Minibinder variants against the MGS-like domain of carbamoyl phosphate synthase

The binder covered a largely hydrophobic surface on the MGS-like domain of the carbamoyl phosphate synthase large chain from Pediococcus pentosaceus, made up of one face of a helix near the C-terminus and the loops beside it. The structures were computed rather than measured, so every effect on binding is a prediction.

Target sequence: MHMPDHGKVLITVKDEDKGEAIDFARRFWELGYQLVATKGTAQTLAAHGLKVETVGKMTEENNIVDRIHDHRIQMVINTISDSTTSAADGIKIRSTALTYGVPLFTALDTVDAILQVLESQAFTTLHL

Starting binder, 63 residues: NNGISPEEHERRYLSMLKILLKFFKQGKDEKLFIYMVSLFLKFLYNGDMEAYKEFEKIAKKIQ

Co-folded model of the target and the binder:
Amino acid sequence: MHMPDHGKVLITVKDEDKGEAIDFARRFWELGYQLVATKGTAQTLAAHGLKVETVGKMTEENNIVDRIHDHRIQMVINTISDSTTSAADGIKIRSTALTYGVPLFTALDTVDAILQVLESQAFTTLHL
Amino acid sequence: NNGISPEEHERRYLSMLKILLKFFKQGKDEKLFIYMVSLFLKFLYNGDMEAYKEFEKIAKKIQ
């Protein structure tokens, strides 16, 4: 099995996606991922009983970009693409993930798809 | 430096992901599914072009 069973997944989503993020985060955690999130997303996940590491703002040291650059994040889920106050951060996160080869999923249906594939692999491997 | 742009790498692994999900839902060949997932992960994380080509070959046969 060559998937990152014990890697960190970064979850940062826009406000209207926070409900779906709870489901996605629980599923990644059940697969063996450690959860990392931006403040607003992390607060939502923690309020629903998930253990999550909060990552600092872009103005802080060891921020999201630093972690992605240093390969301390193994997968990025980022749906912040609108012209909101955090839109520039979303663009930077995505460009950094792409540049340093960290898997990046930016739409809810593709996040659901990667989760289904990983869950299906885990189930099939146990059955075989 | 893999010979494809970061944007093309993303386009390809998203395409591979859709193929994997469709194949799994058919429920036919579990060992082939696991093999295809291994090729997908090699391409996803390492840009492994040999894994990509082998995946595409198999995908054409199962269409």

Two binder helices formed the starting interface. In the middle, binder Leu17, Leu20, Leu21, Val37 and Phe40 lay against the target helix around Ala113, Ile114 and Val117. On one side, binder Phe24, Glu30, Phe33 and Ile34 met target Ser120, Gln121 and Thr124. On the other, binder Tyr13, Leu44 and Tyr45 reached the target loop from Pro103 to Phe105. Each variant was made from the best design so far, called the incumbent, and compared with it.

Variant 1. Tyr13Ala and Tyr45Phe changed two tyrosines that hydrogen-bonded to the target backbone, at Leu104 and Gln74 respectively. Tyr13 also lay against target Phe105, and Tyr45 against target Pro4 and Pro103. The pair was predicted to diminish binding. Ala13 only grazed Phe105, while Phe45 settled against target Tyr33, Gln74 and Met75. Both hydrogen bonds and the ring at position 13 were gone, which probably explained the loss, although neither mutation could be singled out.

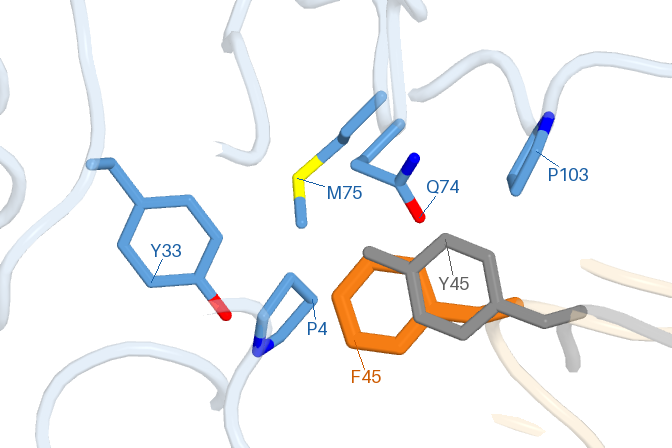
Tyr45Phe, with the old side chain in gray, the new one in orange, and target Pro4, Tyr33, Gln74, Met75 and Pro103 in blue. Each close-up shows one of several predicted models, with close polar atoms joined by dashes; a bond that most other predictions lack is treated as absent in the text.

Variant 2. Tyr45Asp put a short, charged side chain in place of the ring that touched target Pro4 and Pro103 and bonded to the Gln74 backbone. This single mutation was predicted to diminish binding sharply. No reliable pose emerged, so the new contacts were unknown. A plausible cause was the cost of stripping water from a carboxylate beside a mostly nonpolar patch.

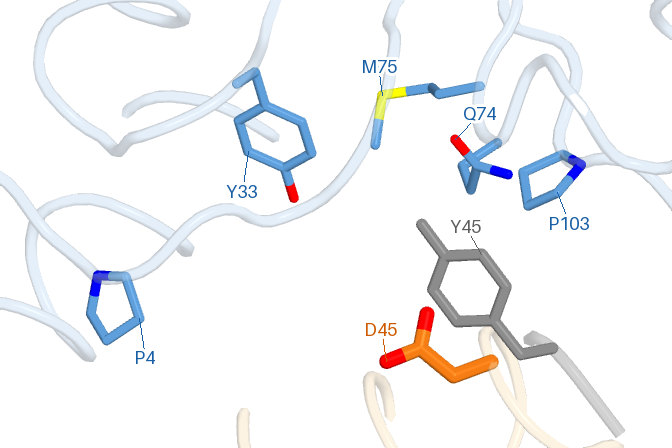
Tyr45Asp beside target Pro4, Tyr33, Gln74, Met75 and Pro103.

Variant 3. Leu17Phe came with Val37Ser. Leu17 had rested on target Ala113, Ile114 and Val117, and Val37 on target Val117 and Gln121. Predicted binding diminished. The binder shifted, with Phe17 reaching target Phe105 and Thr110 but leaving Val117, and Ser37 keeping only Val117. Binder Tyr13 lost its hydrogen bond and its contact with Phe105. A bulkier ring, a polar hydroxyl or both may have upset the fit at the hydrophobic center.

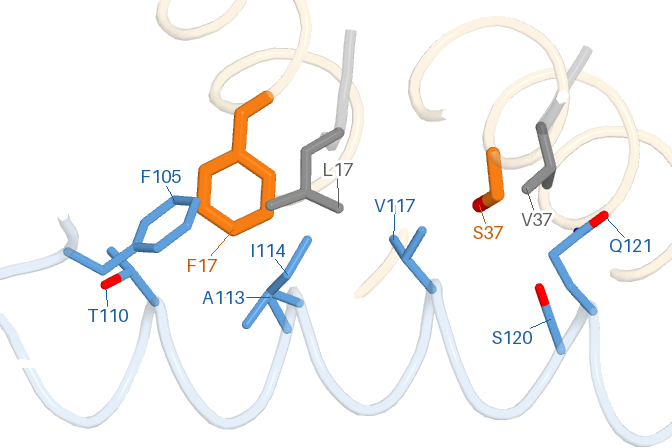
Leu17Phe and Val37Ser with target Phe105, Thr110, Ala113, Ile114, Val117 and Gln121.

Variant 4. Leu17Ile and Tyr45Ile replaced the leucine on target Ala113, Ile114 and Val117 and the tyrosine on target Pro4, Gln74 and Pro103. Together they were predicted to boost binding slightly, and the variant became the incumbent. Ile17 kept Ala113 and Val117, whereas Ile45 merely brushed target Gly101 and Pro103. Binder Leu21 and Phe40 both gained contact with Val117, so closer seating on the target helix may have supplied the small gain. The hydrogen bond from Tyr45 appeared dispensable in this combination.

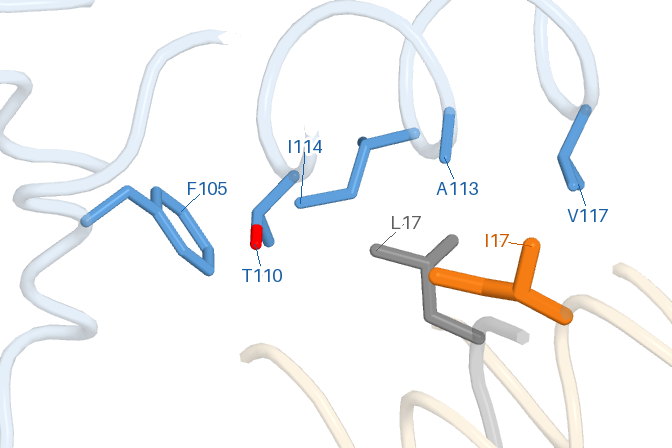
Leu17Ile among target Phe105, Thr110, Ala113, Ile114 and Val117.

Variant 5. Phe24Thr removed a ring that lay across target Ser120 and Phe123. The mutation was predicted to diminish binding. Thr24 hardly reached Ser120 and missed Phe123, and binder Phe33 lost target Thr124. Threonine was probably too small to cover this part of the helix, and a new hydrogen bond from the backbone of binder Ile34 to target Gln121 did not compensate.

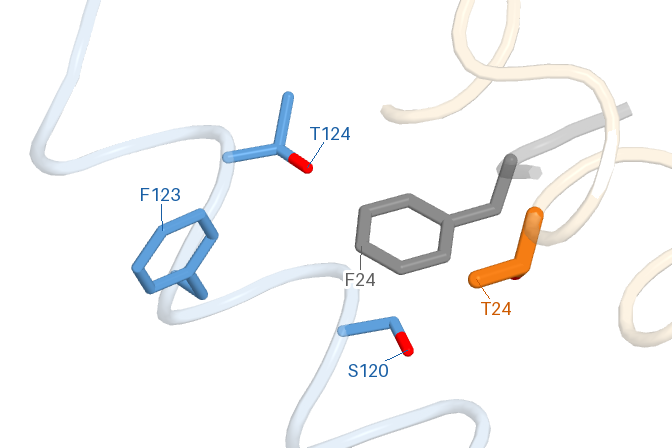
Phe24Thr facing target Ser120, Phe123 and Thr124.

Variant 6. Val37Gln and Leu44Tyr enlarged two side chains, the first on target Val117 and Gln121 and the second on target Phe105. The prediction was for greatly diminished binding, and the binder could not be placed with confidence. Both mutations brought bulk and a polar group to nonpolar contacts, so either might have been responsible.

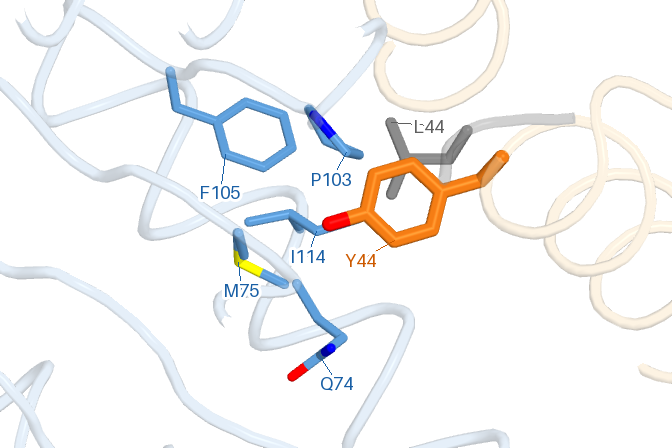
Leu44Tyr near target Gln74, Met75, Pro103, Phe105 and Ile114.

Variant 7. Phe24Leu replaced the ring on target Ser120 and Phe123, and Ile45Phe replaced a residue that only skimmed target Gly101 and Pro103. Predicted binding was essentially unchanged, and the incumbent stayed. Leu24 met target Gln116 and Ser120, and Phe45 met target Gln74, Met75 and Pro103, but binder Ile17 and Leu21 lost target Val117. Fuller packing at the edge may have been offset by looser packing in the middle.

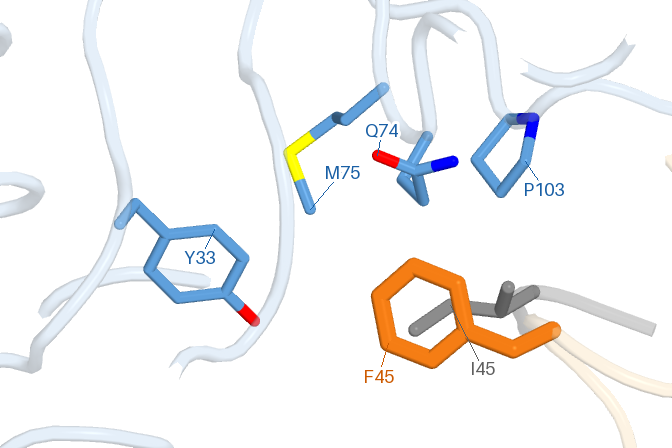
Ile45Phe beside target Tyr33, Gln74, Met75 and Pro103.

Variant 8. Glu30Met exchanged a charged residue touching target Thr124 and Leu128 for a flexible nonpolar one. It made no appreciable difference to predicted binding and was not kept. Met30 retained both contacts and added target His127, while binder Lys31 lost Leu128. Extra nonpolar contact with the target's tail seemed to be worth little.

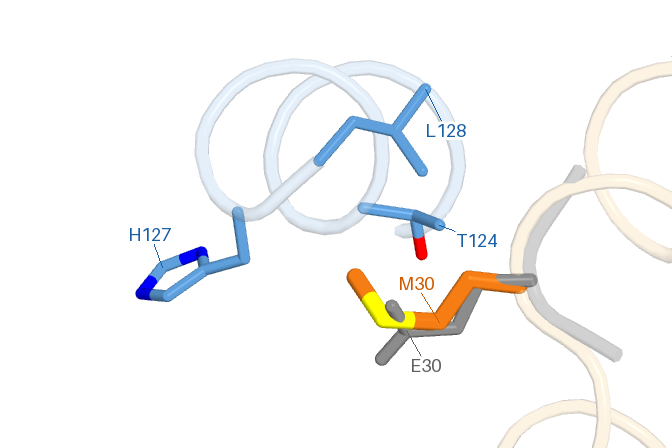
Glu30Met with target Thr124, His127 and Leu128.

Variant 9. His9Lys altered a residue with no consistent target contact, and Val37Leu lengthened the one on target Val117 and Gln121. The combination was predicted to diminish binding severely. No dependable pose was obtained. Its place in the interface made Val37Leu the likelier cause, suggesting little room there even for a hydrophobic addition, but an effect of Lys9 could not be excluded.

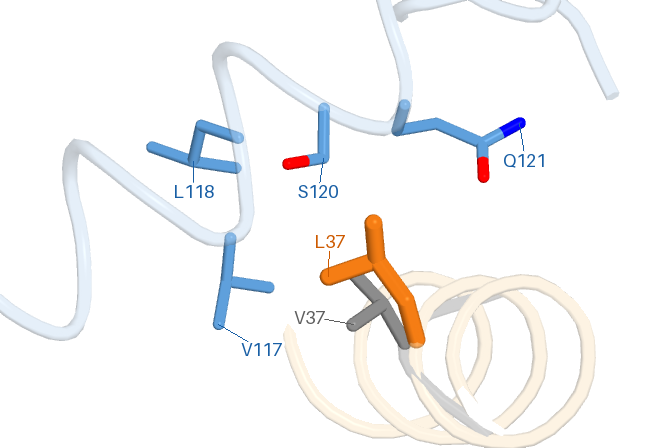
Val37Leu with target Val117, Leu118, Ser120 and Gln121, the old binder overlaid on the new pose.

Variant 10. Ile34Leu moved the branch point of a side chain that contacted target Gln121, Thr124, Thr125 and Leu128. On its own it was predicted to boost binding, and it was carried forward. Leu34 kept all of those partners except Thr125, and binder Lys31 lost Leu128, so the contacts did not explain the gain. Leucine's greater preference for helices may have helped.

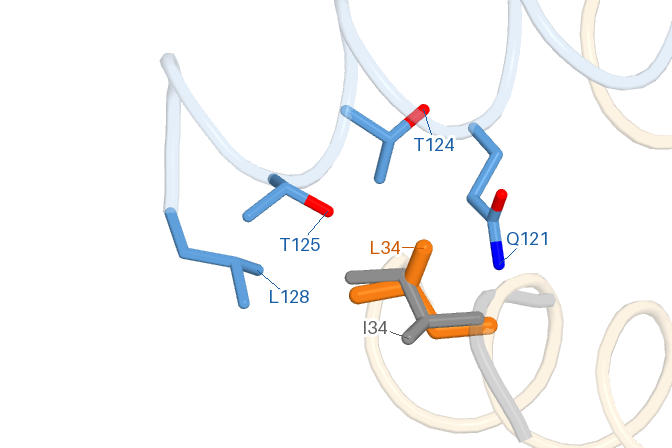
Ile34Leu against target Gln121, Thr124, Thr125 and Leu128.

Variant 11. Phe24Thr and Phe40Met removed two rings, one from target Ser120 and Phe123 and the other from target Val117. Binding was predicted to diminish steeply, with no trustworthy pose. Phe24Thr alone had cost less on the previous incumbent, which suggested that losing the ring at position 40 added to the damage.

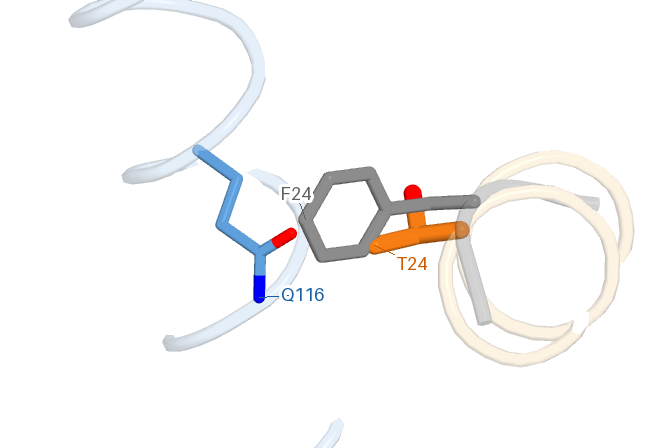
Phe24Thr with target Gln116, the old binder overlaid on the new pose.

Variant 12. Phe24Tyr added a hydroxyl to the ring on target Ser120 and Phe123, while Glu30His changed the residue on target Thr124 and Leu128. Predicted binding held about level, and neither mutation was retained. Tyr24 kept only Ser120 and His30 only Thr124, while binder Tyr13 gained a hydrogen bond to the backbone of target Leu104. Taken with the leucine and threonine results, this suggested that position 24 needed nonpolar bulk more than one particular side chain.

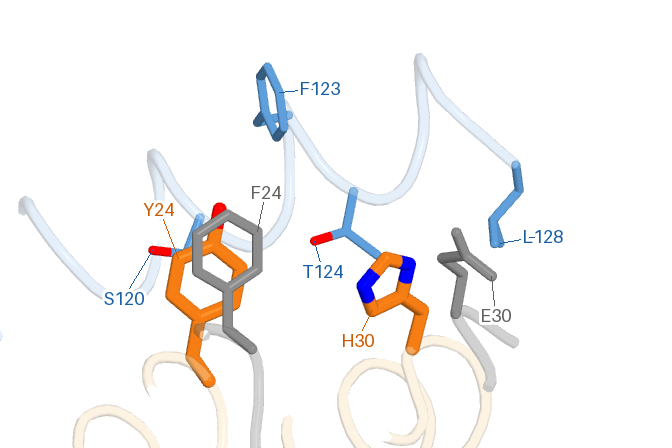
Phe24Tyr and Glu30His beside target Ser120, Phe123, Thr124 and Leu128.

Variant 13. Leu44Trp placed a large indole where leucine had touched target Phe105. The model predicted diminished binding. Trp44 reached target Pro103 and Ile114 as well as Phe105, but binder Val37 lost target Val117 and binder Ile45 lost Pro103. The larger side chain probably made its own contacts at the expense of the surrounding fit.

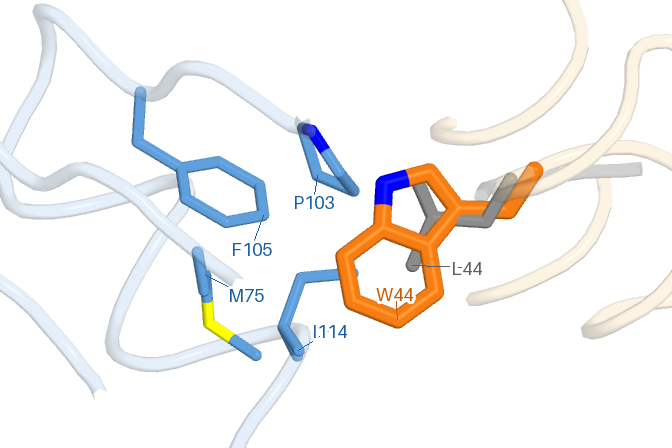
Leu44Trp among target Met75, Pro103, Phe105 and Ile114.

Variant 14. Glu30Pro was paired with Ile45Phe. Glu30 had contacted target Thr124 and Leu128, and Ile45 target Pro103. A boost in binding was predicted, and this variant became the incumbent. Pro30 kept Leu128, Phe45 lay against target Met75 and Pro103, and binder Leu44 also gained Pro103. The ring plausibly suited that nonpolar patch, and proline, often well tolerated at the start of a helix, may have steadied the binder's second helix. The credit could not be divided, particularly as Ile45Phe had brought no net gain alongside Phe24Leu.

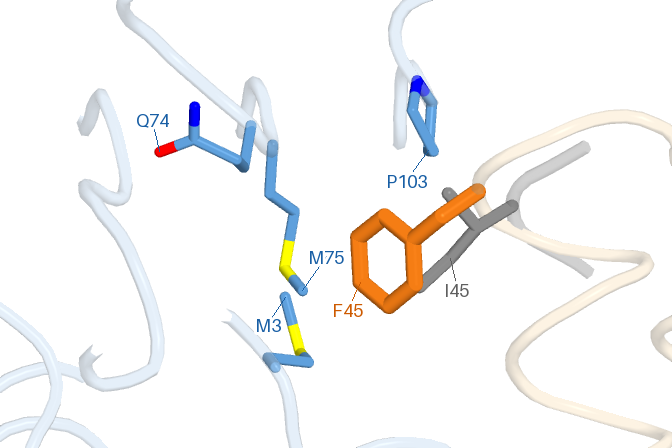
Ile45Phe with target Met3, Gln74, Met75 and Pro103.

Variant 15. Phe33Gln substituted a polar amide for the binder ring resting on target Ser120 and Thr124. Predicted binding diminished greatly. Gln33 made no lasting contact with the target, and binder Ile17 and Leu21 both lost target Val117. Although its partners were polar, the ring apparently supplied a packing surface that glutamine could not, and it may also have braced the binder's helices.

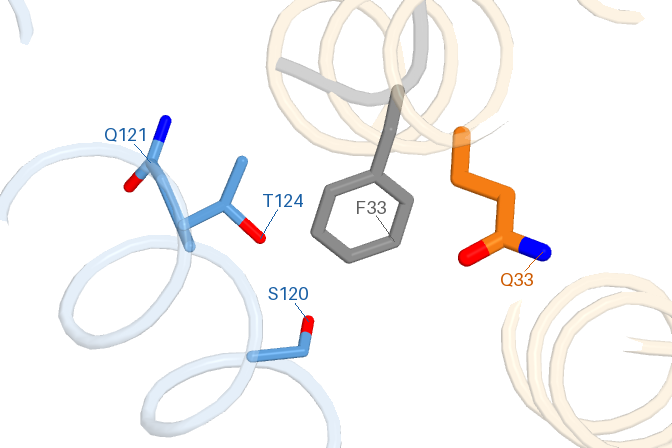
Phe33Gln facing target Ser120, Gln121 and Thr124.

Variant 16. Pro6Val changed a residue on target Leu98, and Leu21Ser one on target Gln116 and Val117. The two were predicted to diminish binding by a wide margin. Val6 kept Leu98 and added target Leu104, but Ser21 scarcely reached Val117, and binder Ile17 and Phe40 lost it as well. This loosening of the center pointed to Leu21Ser, although that mutation was not tested alone.

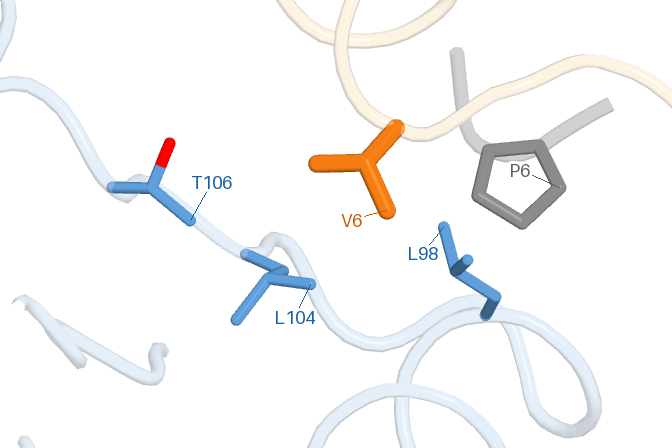
Pro6Val with target Leu98, Leu104 and Thr106, the old binder overlaid on the new pose.

The best design was variant 14, which differed from the start by Leu17Ile, Glu30Pro, Ile34Leu and Tyr45Phe. It was predicted to bind far better than the starting binder, and its interface was modelled with confidence.

Final binder: NNGISPEEHERRYLSMIKILLKFFKQGKDPKLFLYMVSLFLKFLFNGDMEAYKEFEKIAKKIQ

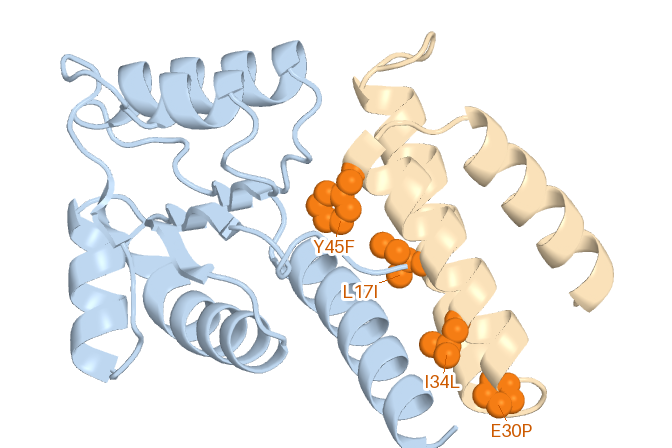
The whole final complex, with the target in pale blue, the binder in pale orange, and side chains that differ from the start as orange spheres.

Overall, the predictions favored closely fitted hydrophobic packing around target Val117, supplied by binder Ile17, Leu20, Leu21, Val37 and Phe40. Position 37 seemed to need a small nonpolar side chain, since variants carrying serine, glutamine or leucine all fared worse, though each had a second mutation. Further along the target helix, from Ser120 to Thr124, the predictions favored phenylalanine at binder position 33, leucine over isoleucine at 34, and a large, mostly nonpolar residue at 24. Binder position 30 accepted varied chemistry.

At the target's Pro103 to Phe105 loop and nearby Met75, the favored arrangement kept binder Tyr13, with a medium-sized aliphatic residue at 44 and a hydrophobic one at 45. The clearest things to avoid were aspartate at 45, tryptophan at 44, and polar replacements such as threonine at 24 or glutamine at 33. Paired mutations also argued against small or polar residues at 13 and 21 and against losing the ring at 40. Added contacts at the edges brought no predicted gain when the packing on target Val117 loosened.